The target is a thioesterase from Spirochaetota.

Target sequence: MKKIKTEIRVRFGECDYYQHVNNTVYMTYINIGLSDYLRSIWKDLKNLPYQIHIVHVGIDFKASATFDDTLIVETWVSKVGESSIHFQHTISNKETGVMIVEAKKICVLLDTKTGIKISVPEELRKEAA

Starting binder sequence: MASALERFFREFAPEIERYLEQLEPGESIEVLADNGIRLIVRVDDKGKKSVEITYLPDDLIDD

Backbone model:
Amino acid sequence: MKKIKTEIRVRFGECDYYQHVNNTVYMTYINIGLSDYLRSIWKDLKNLPYQIHIVHVGIDFKASATFDDTLIVETWVSKVGESSIHFQHTISNKETGVMIVEAKKICVLLDTKTGIKISVPEELRKEAA
Amino acid sequence: MASALERFFREFAPEIERYLEQLEPGESIEVLADNGIRLIVRVDDKGKKSVEITYLPDDLIDD
């Protein structure tokens, strides 16, 4: 199982008055992790022959991050269906190891020209090994 | 990778934050948007928080 790690330093603008990361900002961190995962497979994310559509997101908030924390986002494929790809994500504090977020995303692929849902290509099916 | 679901999340973020802050343990709220998106915000009996967002048109997740 290939896991891609994304390191993020929490910035002041991502936090509320109490220096805690706004809960909805974790979606941005997860999206960066997803992009890093996809970049490990494809050289040019801007010119793919298909669109990647996120159709489900689940986020469990386990703990809070604060300004200037260093976070590790881990991203991997947990399941590949006929036309869907299931990603798992974790966010943890790099120094303490505390789990902050567990999340999942379900994506489908659409043909760029037609907009029709397509089967998951072979290079992605292998990611769920 | 801007999708309708991510656009909804970004636009609805202030409400999601408010629900996560204001729901009591054991409470949840479900919001159905006009574009077929379902949002669920939960705080469980122990105070653990979660969010689910699903695009409901059936034929997109067909495995």
């Amino acid at each position: 199982m290939k896991k891609i790690k994304t390191e993020i330093r929490v910035r002041f603008g991502e936090c509320d008055y109490y220096q805690h990361v706004n809960n909805t900002v974790y979606m941005t961190y997860i999206n960066i992790g997803l992009s890093d995962y996809l970049r490990s497979i494809w050289k040019d994310l801007k010119n793919l022959p298909y669109q990647i559509h996120i159709v489900h997101v689940g986020i469990d908030f386990k703990a809070s991050a604060t300004f200037d924390d260093t976070l590790i986002v881990e991203t991997w494929v947990s399941k590949v269906g006929e036309s869907s790809i299931h990603f798992q994500h974790t966010i943890s504090n790099k120094e303490t190891g505390v789990m902050i977020v567990e999340a999942k995303k379900i994506c489908v692929l659409l043909d760029t020209k037609t907009g029709i849902k397509i089967s998951v290509p072979e290079e992605l099916r292998k990611e769920a090994a | 990778m801007a999708s309708a679901l991510e656009r909804f999340f970004r636009e609805f973020a202030p409400e999601i934050e408010r629900y996560l802050e204001q729901l009591e343990p054991g409470e949840s709220i479900e919001v159905l948007a006009d574009n077929g998106i379902r949002l669920i915000v939960r705080v469980d009996d122990k105070g653990k928080k979660s969010v689910e967002i699903t695009y409901l048109p059936d034929d997109l997740i067909d495995d």

All structures and effects on binding described here were computed, and none was measured in an experiment.

## Design 1

With p.Leu5Val/p.Val51Leu, predicted affinity rose. In the binder's first helix, the smaller Val5 kept target Ile54 and Val55 but gave up His56 and Val57, while Ile53 on the binder's third strand picked up Val57. On that strand, Leu51 retained the backbone pairing with target Ile59 but lost Phe61. Hydrophobic repacking may explain the gain, though neither edit was tested alone. This design became the parent.

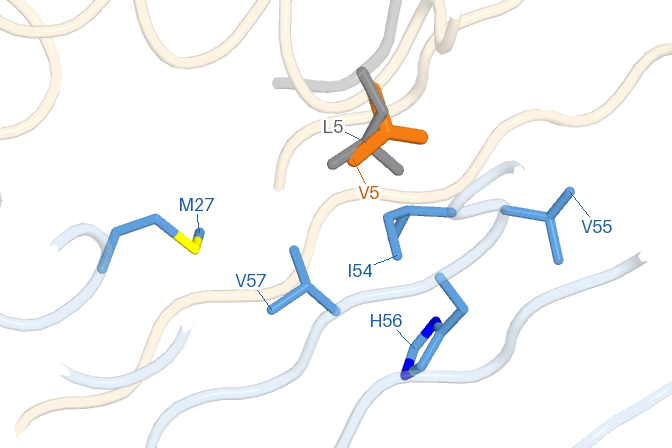
Binder p.Leu5Val beside target Met27 and Ile54 to Val57, with the old side chain gray, the new one orange and target residues blue. Here and below, any dashes link polar atoms that lie close in one sampled model; the description keeps to bonds found in a majority of the models.

## Design 2

The pair p.Ser50Thr/p.Ile61Arg was predicted to diminish binding. Strand residue Ser50 had rested against target Asp60, which threonine only grazed. In the binder's tail, Arg61 traded isoleucine's hydrophobic contact with target Val55 and Ile106 for a backbone hydrogen bond to Lys117. Binder Tyr55 also lost its packing against target Val55. Neither edit was kept.

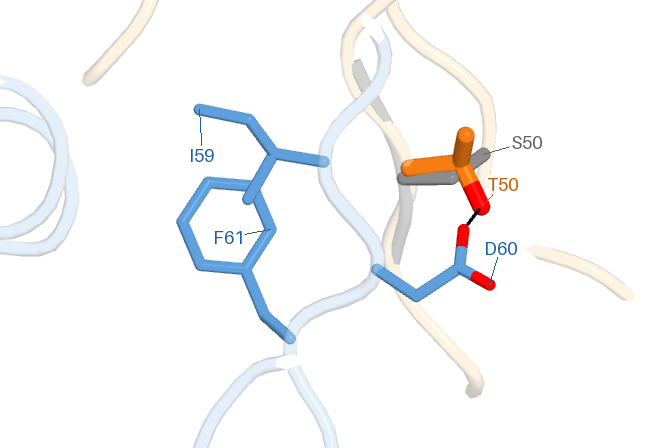
Binder p.Ser50Thr with target Ile59, Asp60 and Phe61.

## Design 3

The modelled interaction got weaker with p.Glu6Pro/p.Asp62Asn, so the parent stayed. Pro6 still touched target Ile54 but lacked glutamate's hydrogen bond to Asn31 and salt bridge to Lys105, and proline can also strain a helix. In the tail, Asp62 had hydrogen-bonded to the target's Glu82–Ser84 turn, where backbone amides and serine hydroxyls suit a carboxylate. Neutral Asn62 found no stable contact.

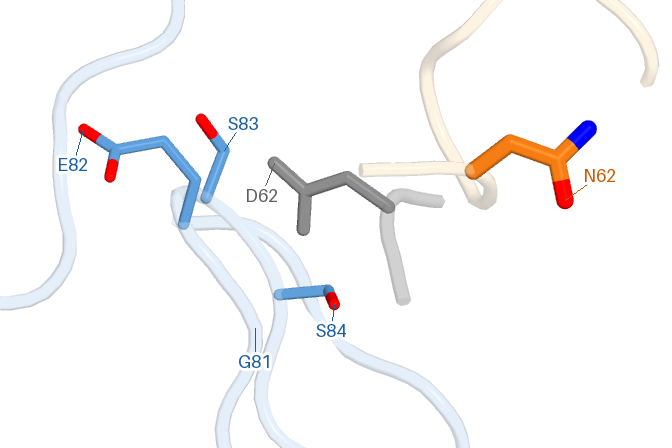
Binder p.Asp62Asn with target Gly81, Glu82, Ser83 and Ser84.

## Design 4

After p.Ser3Leu/p.Leu20Asn, predicted affinity fell sharply, and both edits were dropped. Near the binder's N-terminus, Leu3 lost serine's contacts with target His53 and Ile54. Further along, helical Leu20 had packed against target Asn23 and Phe61, whereas Asn20 merely brushed Asn23. A small polar amide is probably a poor cover for that aromatic ring.

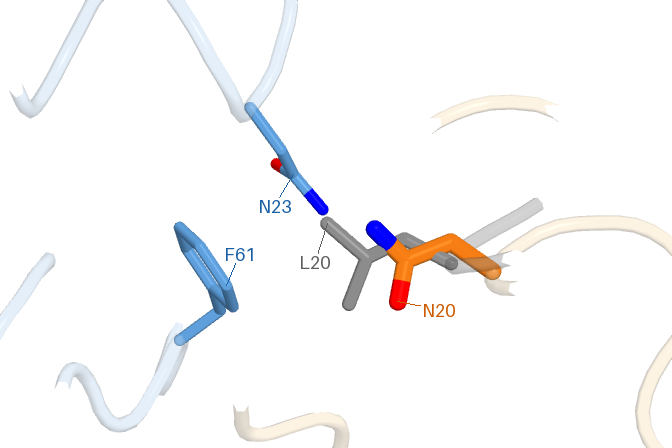
Binder p.Leu20Asn with target Asn23 and Phe61.

## Design 5

Introducing p.Glu17Ser/p.Glu52Tyr weakened the modelled interaction. Binder Glu17 had hydrogen-bonded to the backbone of Asn23 and Thr24 at the start of a target helix, a natural site for an acceptor. Serine, presumably too short, lost those bonds. On the binder strand, Tyr52 lay against target Gly58 instead of His56. The parent was unchanged.

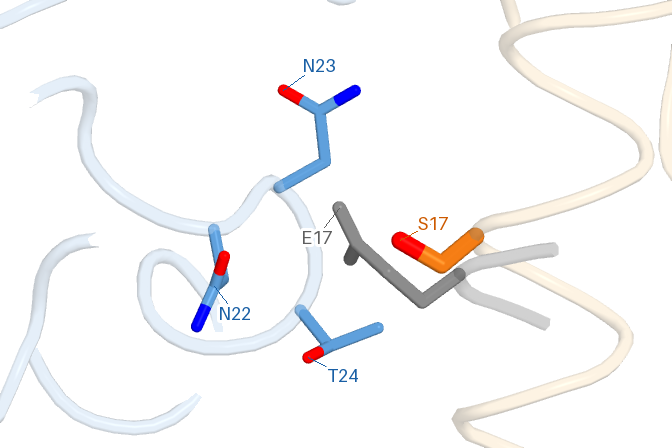
Binder p.Glu17Ser with target Asn22, Asn23 and Thr24.

## Design 6

Predicted affinity held level with p.Ala2Gln/p.Glu17Gln, which was not carried forward. Binder residue 2 stayed at the fringe, near target His53. Gln17 lost the bond to the target's Asn23 side chain but preserved those to the Asn23 and Thr24 backbone, suggesting that reach and an accepting oxygen mattered more than charge.

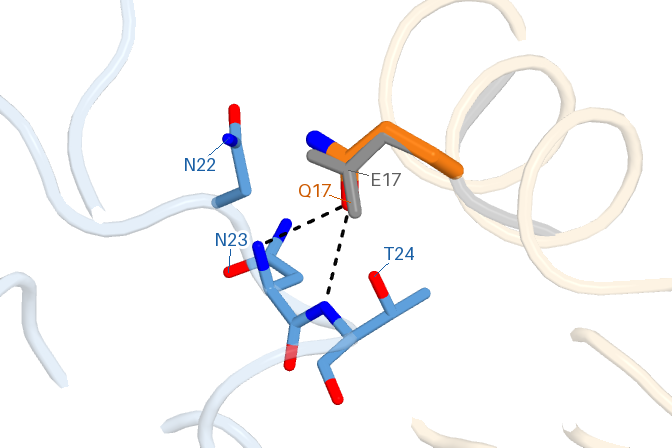
Binder p.Glu17Gln with target Asn22, Asn23 and Thr24.

## Design 7

Combining p.Leu51His/p.Leu60Phe made little difference to predicted binding, and the parent remained. His51 kept the strand pairing and added packing against target Ile59 and Phe61. In the tail, Phe60 held target Val55 but exchanged Val108 and Lys117 for Ile106. Binder Glu6 lost its polar links, so gains and losses may have cancelled.

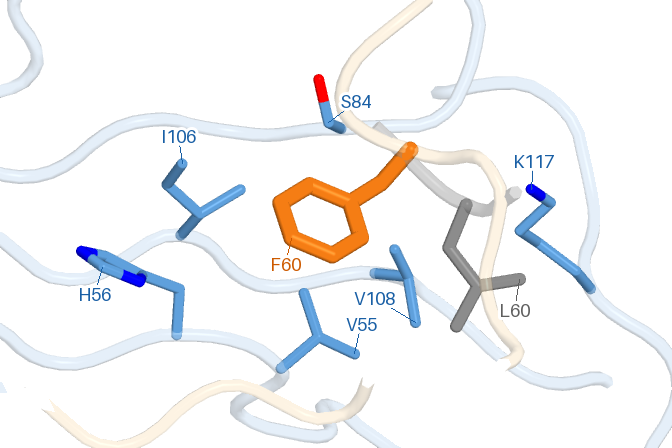
Binder p.Leu60Phe with target Val55, His56, Ser84, Ile106, Val108 and Lys117.

## Design 8

For p.Leu20Met/p.Ile53Lys, predicted affinity dropped steeply, and the pair was discarded. The binder could not be placed reliably, leaving no new contacts to interpret. In the parent, Leu20 covered target Phe61, and Ile53 both paired with and packed against target Val57. Burying a lysine charge beside that valine would plausibly be costly.

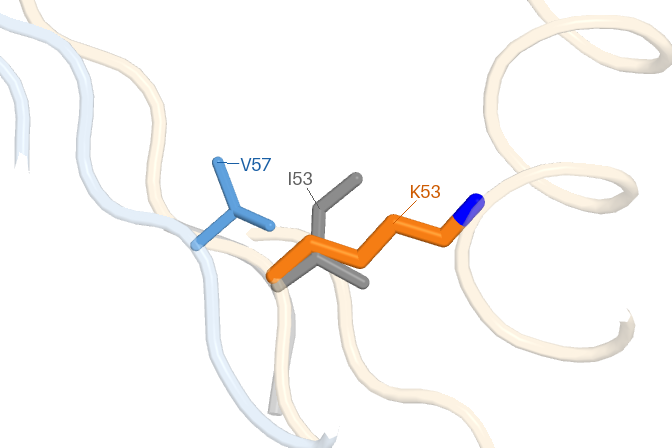
Binder p.Ile53Lys with target Val57.

## Design 9

The modelled interaction became much weaker with p.Glu17Gln/p.Tyr55Pro, and the parent stood. Gln17 again bonded to the target's Asn23 and Thr24 backbone. Pro55 still touched target Val55 but lost tyrosine's backbone pairing with it. Since Gln17 was tolerated in design 6, the likely cause was proline, which has no amide hydrogen to donate across a sheet.

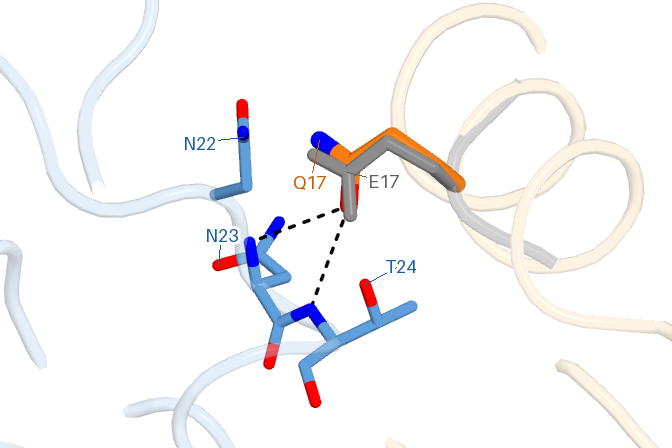
Binder p.Glu17Gln with target Asn22, Asn23 and Thr24.

## Design 10

With p.Ala2Ile/p.Glu52Gln, predicted binding was essentially unchanged. Ile2 made no lasting contact where alanine had skimmed target His53. Gln52 packed against target His56 as glutamate had, so the charge seemed dispensable. Neither edit was adopted.

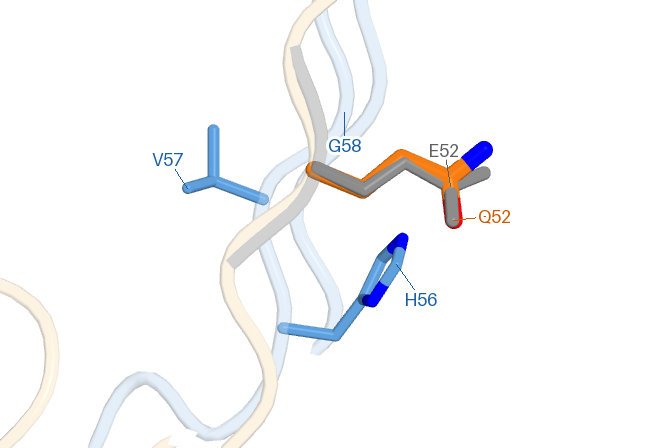
Binder p.Glu52Gln with target His56, Val57 and Gly58.

## Design 11

The edits p.Leu20Met/p.Ile53Leu left predicted affinity about where it was and were not retained. Met20 reproduced leucine's packing against target Asn23 and Phe61. Leu53 lost side-chain contact with target Val57 but kept the pairing and added a backbone hydrogen bond to His56. Tolerance of Met20 here pointed to Lys53 as the problem in design 8.

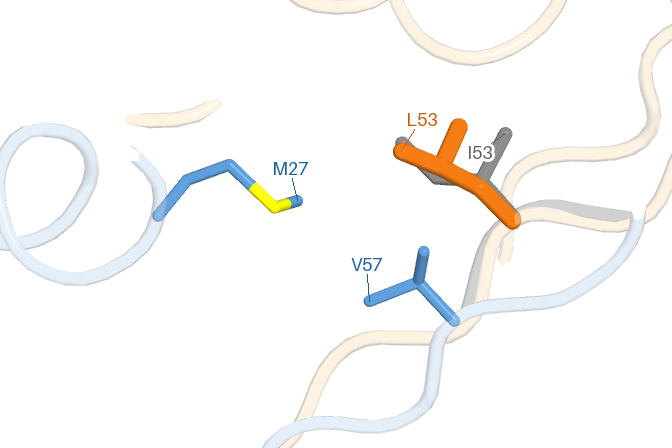
Binder p.Ile53Leu with target Met27 and Val57.

## Design 12

Predicted affinity fell with p.Ile16Met/p.Thr54Ala. Helical Ile16 had packed against target Thr24, which methionine hardly reached. On the strand, Ala54 touched target His56 but had no hydroxyl to maintain threonine's hydrogen bond. Either loss could have contributed, and the parent was kept.

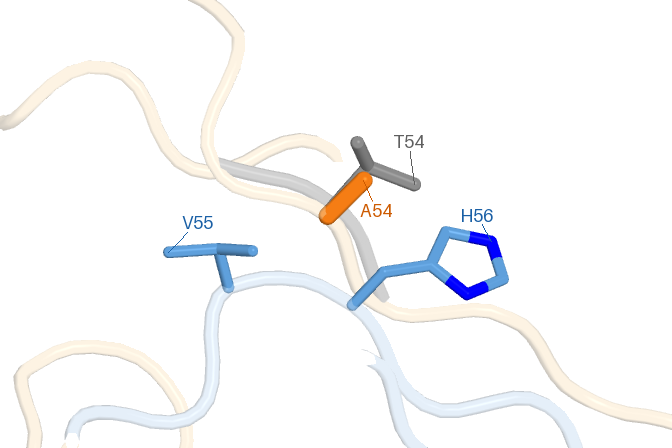
Binder p.Thr54Ala with target Val55 and His56.

## Design 13

No clear shift in predicted binding followed p.Ser3Ala/p.Leu51Met, so the parent continued. Ala3 lost most of serine's contact with target His53 and Ile54, while flexible Met51 kept the pairing and packed against target Ile59 and Phe61. The modest role this implied for Ser3 made Asn20 the likelier liability in design 4.

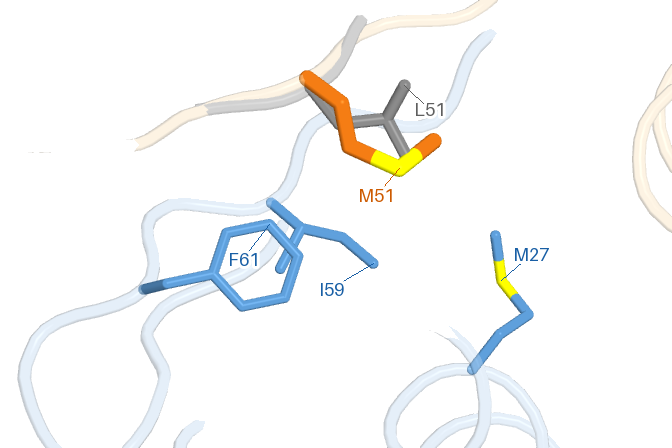
Binder p.Leu51Met with target Met27, Ile59 and Phe61.

## Design 14

The modelled interaction was about as strong with p.Val5Met/p.Ile53Leu as without. Met5 covered target Ile54 and Val55 just as valine had, and Leu53 again paired with Val57 without packing against it. These sites apparently accepted more than one nonpolar shape. The edits were set aside.

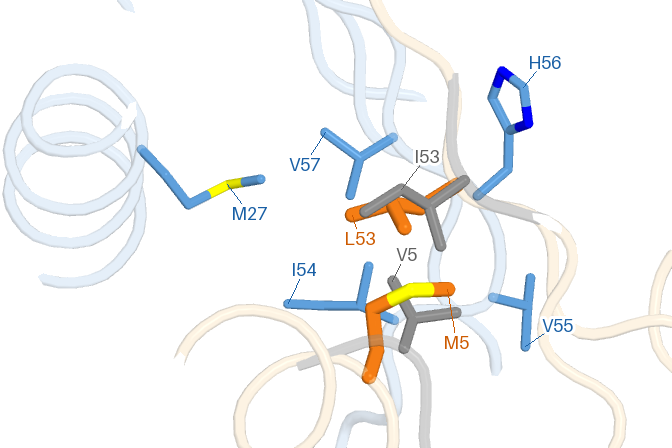
Binder p.Val5Met/p.Ile53Leu with target Met27 and Ile54 to Val57.

## Design 15

Together, p.Ile53Leu/p.Ile61Arg were predicted to boost binding, and this design became the parent. Leu53 gave up packing against target Val57 and added the backbone bond to His56. Arg61 left target Val55 and Ile106 and bonded through its backbone to Lys117. Binder Leu51 gained target Ile59 and Phe61, and Asp62 settled against Ser84, although Glu6 lost its polar links. Neither edit had brought a gain with other partners, so the benefit may depend on the combination, and the contacts do not fully explain it.

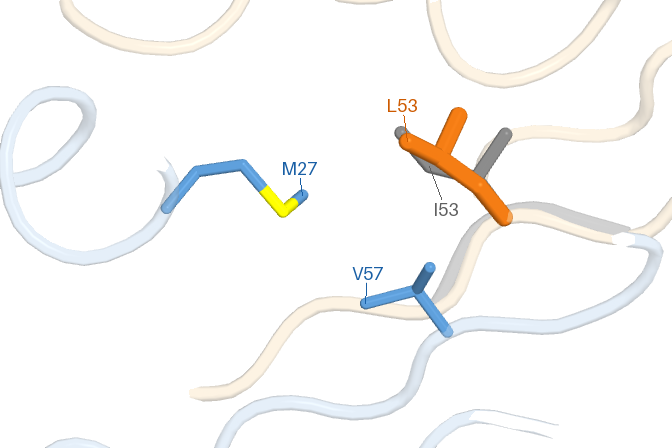
Binder p.Ile53Leu with target Met27 and Val57.

## Design 16

Against the new parent, p.Ala2Gln/p.Ala13Val had little effect on predicted affinity and was not kept. Gln2 only brushed target His53. Helical Val13 packed against target Thr24 as alanine had, its extra bulk finding no new partner, while binder Glu17 lost some contact with target Asn23.

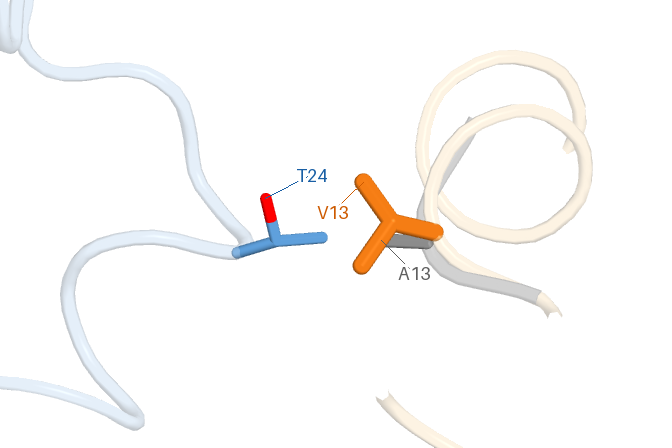
Binder p.Ala13Val with target Thr24.

## Design 17

Predicted binding stayed similar with p.Ser50Thr/p.Glu52Arg. Thr50 kept serine's contact with target Asp60. Arg52 retained target His56 and reached further, to Gly58, the Ile59 backbone and a salt bridge with Asp60. Exposed salt bridges often contribute little, and binder Leu51 and Leu60 lost target Phe61 and Val108, respectively. The parent was not replaced.

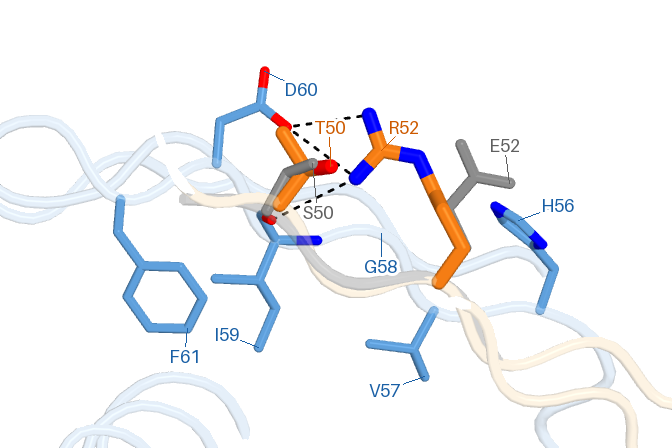
Binder p.Ser50Thr/p.Glu52Arg with target His56 to Phe61.

## Design 18

With p.Phe9Tyr/p.Asp62Ser, the modelled interaction hardly changed, and neither edit was taken up. Helical Tyr9 preserved phenylalanine's packing against target Thr24 and Met27 and added a hydrogen bond to the Thr24 backbone. Ser62 lost aspartate's bonds to the target's Glu82–Ser84 turn. Either the effects offset each other or those bonds mattered less than they appeared to.

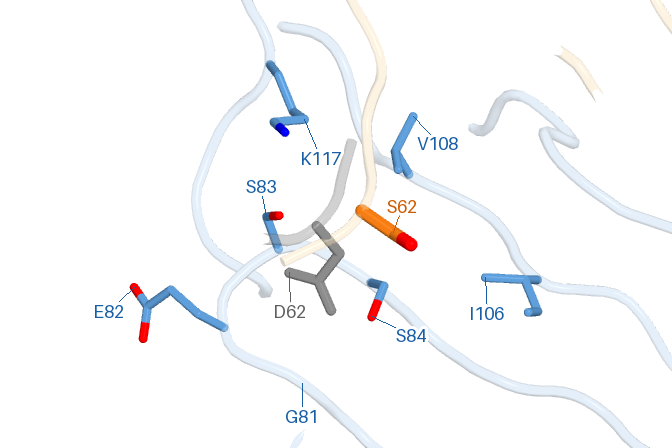
Binder p.Asp62Ser with target Gly81 to Ser84, Ile106, Val108 and Lys117.

## The resulting binder

Design 15 was the best overall, carrying p.Leu5Val/p.Val51Leu/p.Ile53Leu/p.Ile61Arg, with higher predicted affinity than the start and a confidently modelled interface.

Final sequence: MASAVERFFREFAPEIERYLEQLEPGESIEVLADNGIRLIVRVDDKGKKSLELTYLPDDLRDD

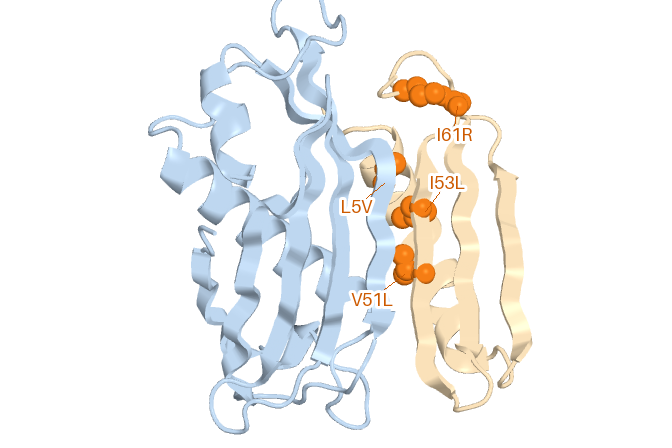
The final complex, with the target pale blue, the binder pale orange and side chains differing from the start as orange spheres.

## What this target wants

The predictions favored a binder strand whose residues 49, 51, 53 and 55 paired with target Phe61, Ile59, Val57 and Val55. Leucine suited binder positions 51 and 53, though 51 also accepted methionine or histidine. Thr54 offered a hydroxyl to target His56, while position 52 tolerated acid, amide or base.

On the binder helix, they favored nonpolar side chains at 5, against target Ile54 and Val55, and at 16, against Thr24. An aromatic ring at 9 covered target Thr24 and Met27, leucine or methionine at 20 covered Phe61, and glutamate or glutamine at 17 capped the target helix. In the tail, the best model had a hydrophobic residue at 60 against target Val55 and Val108, Arg61 bonded by its backbone to Lys117, and Asp62 at the Glu82–Ser84 turn, though that aspartate was not essential.

Because every edit came in a pair, these assignments remain inferences. The predictions argued most strongly against proline at binder position 55, lysine at 53 and asparagine at 20, and more tentatively against proline at 6, serine at 17 and alanine at 54.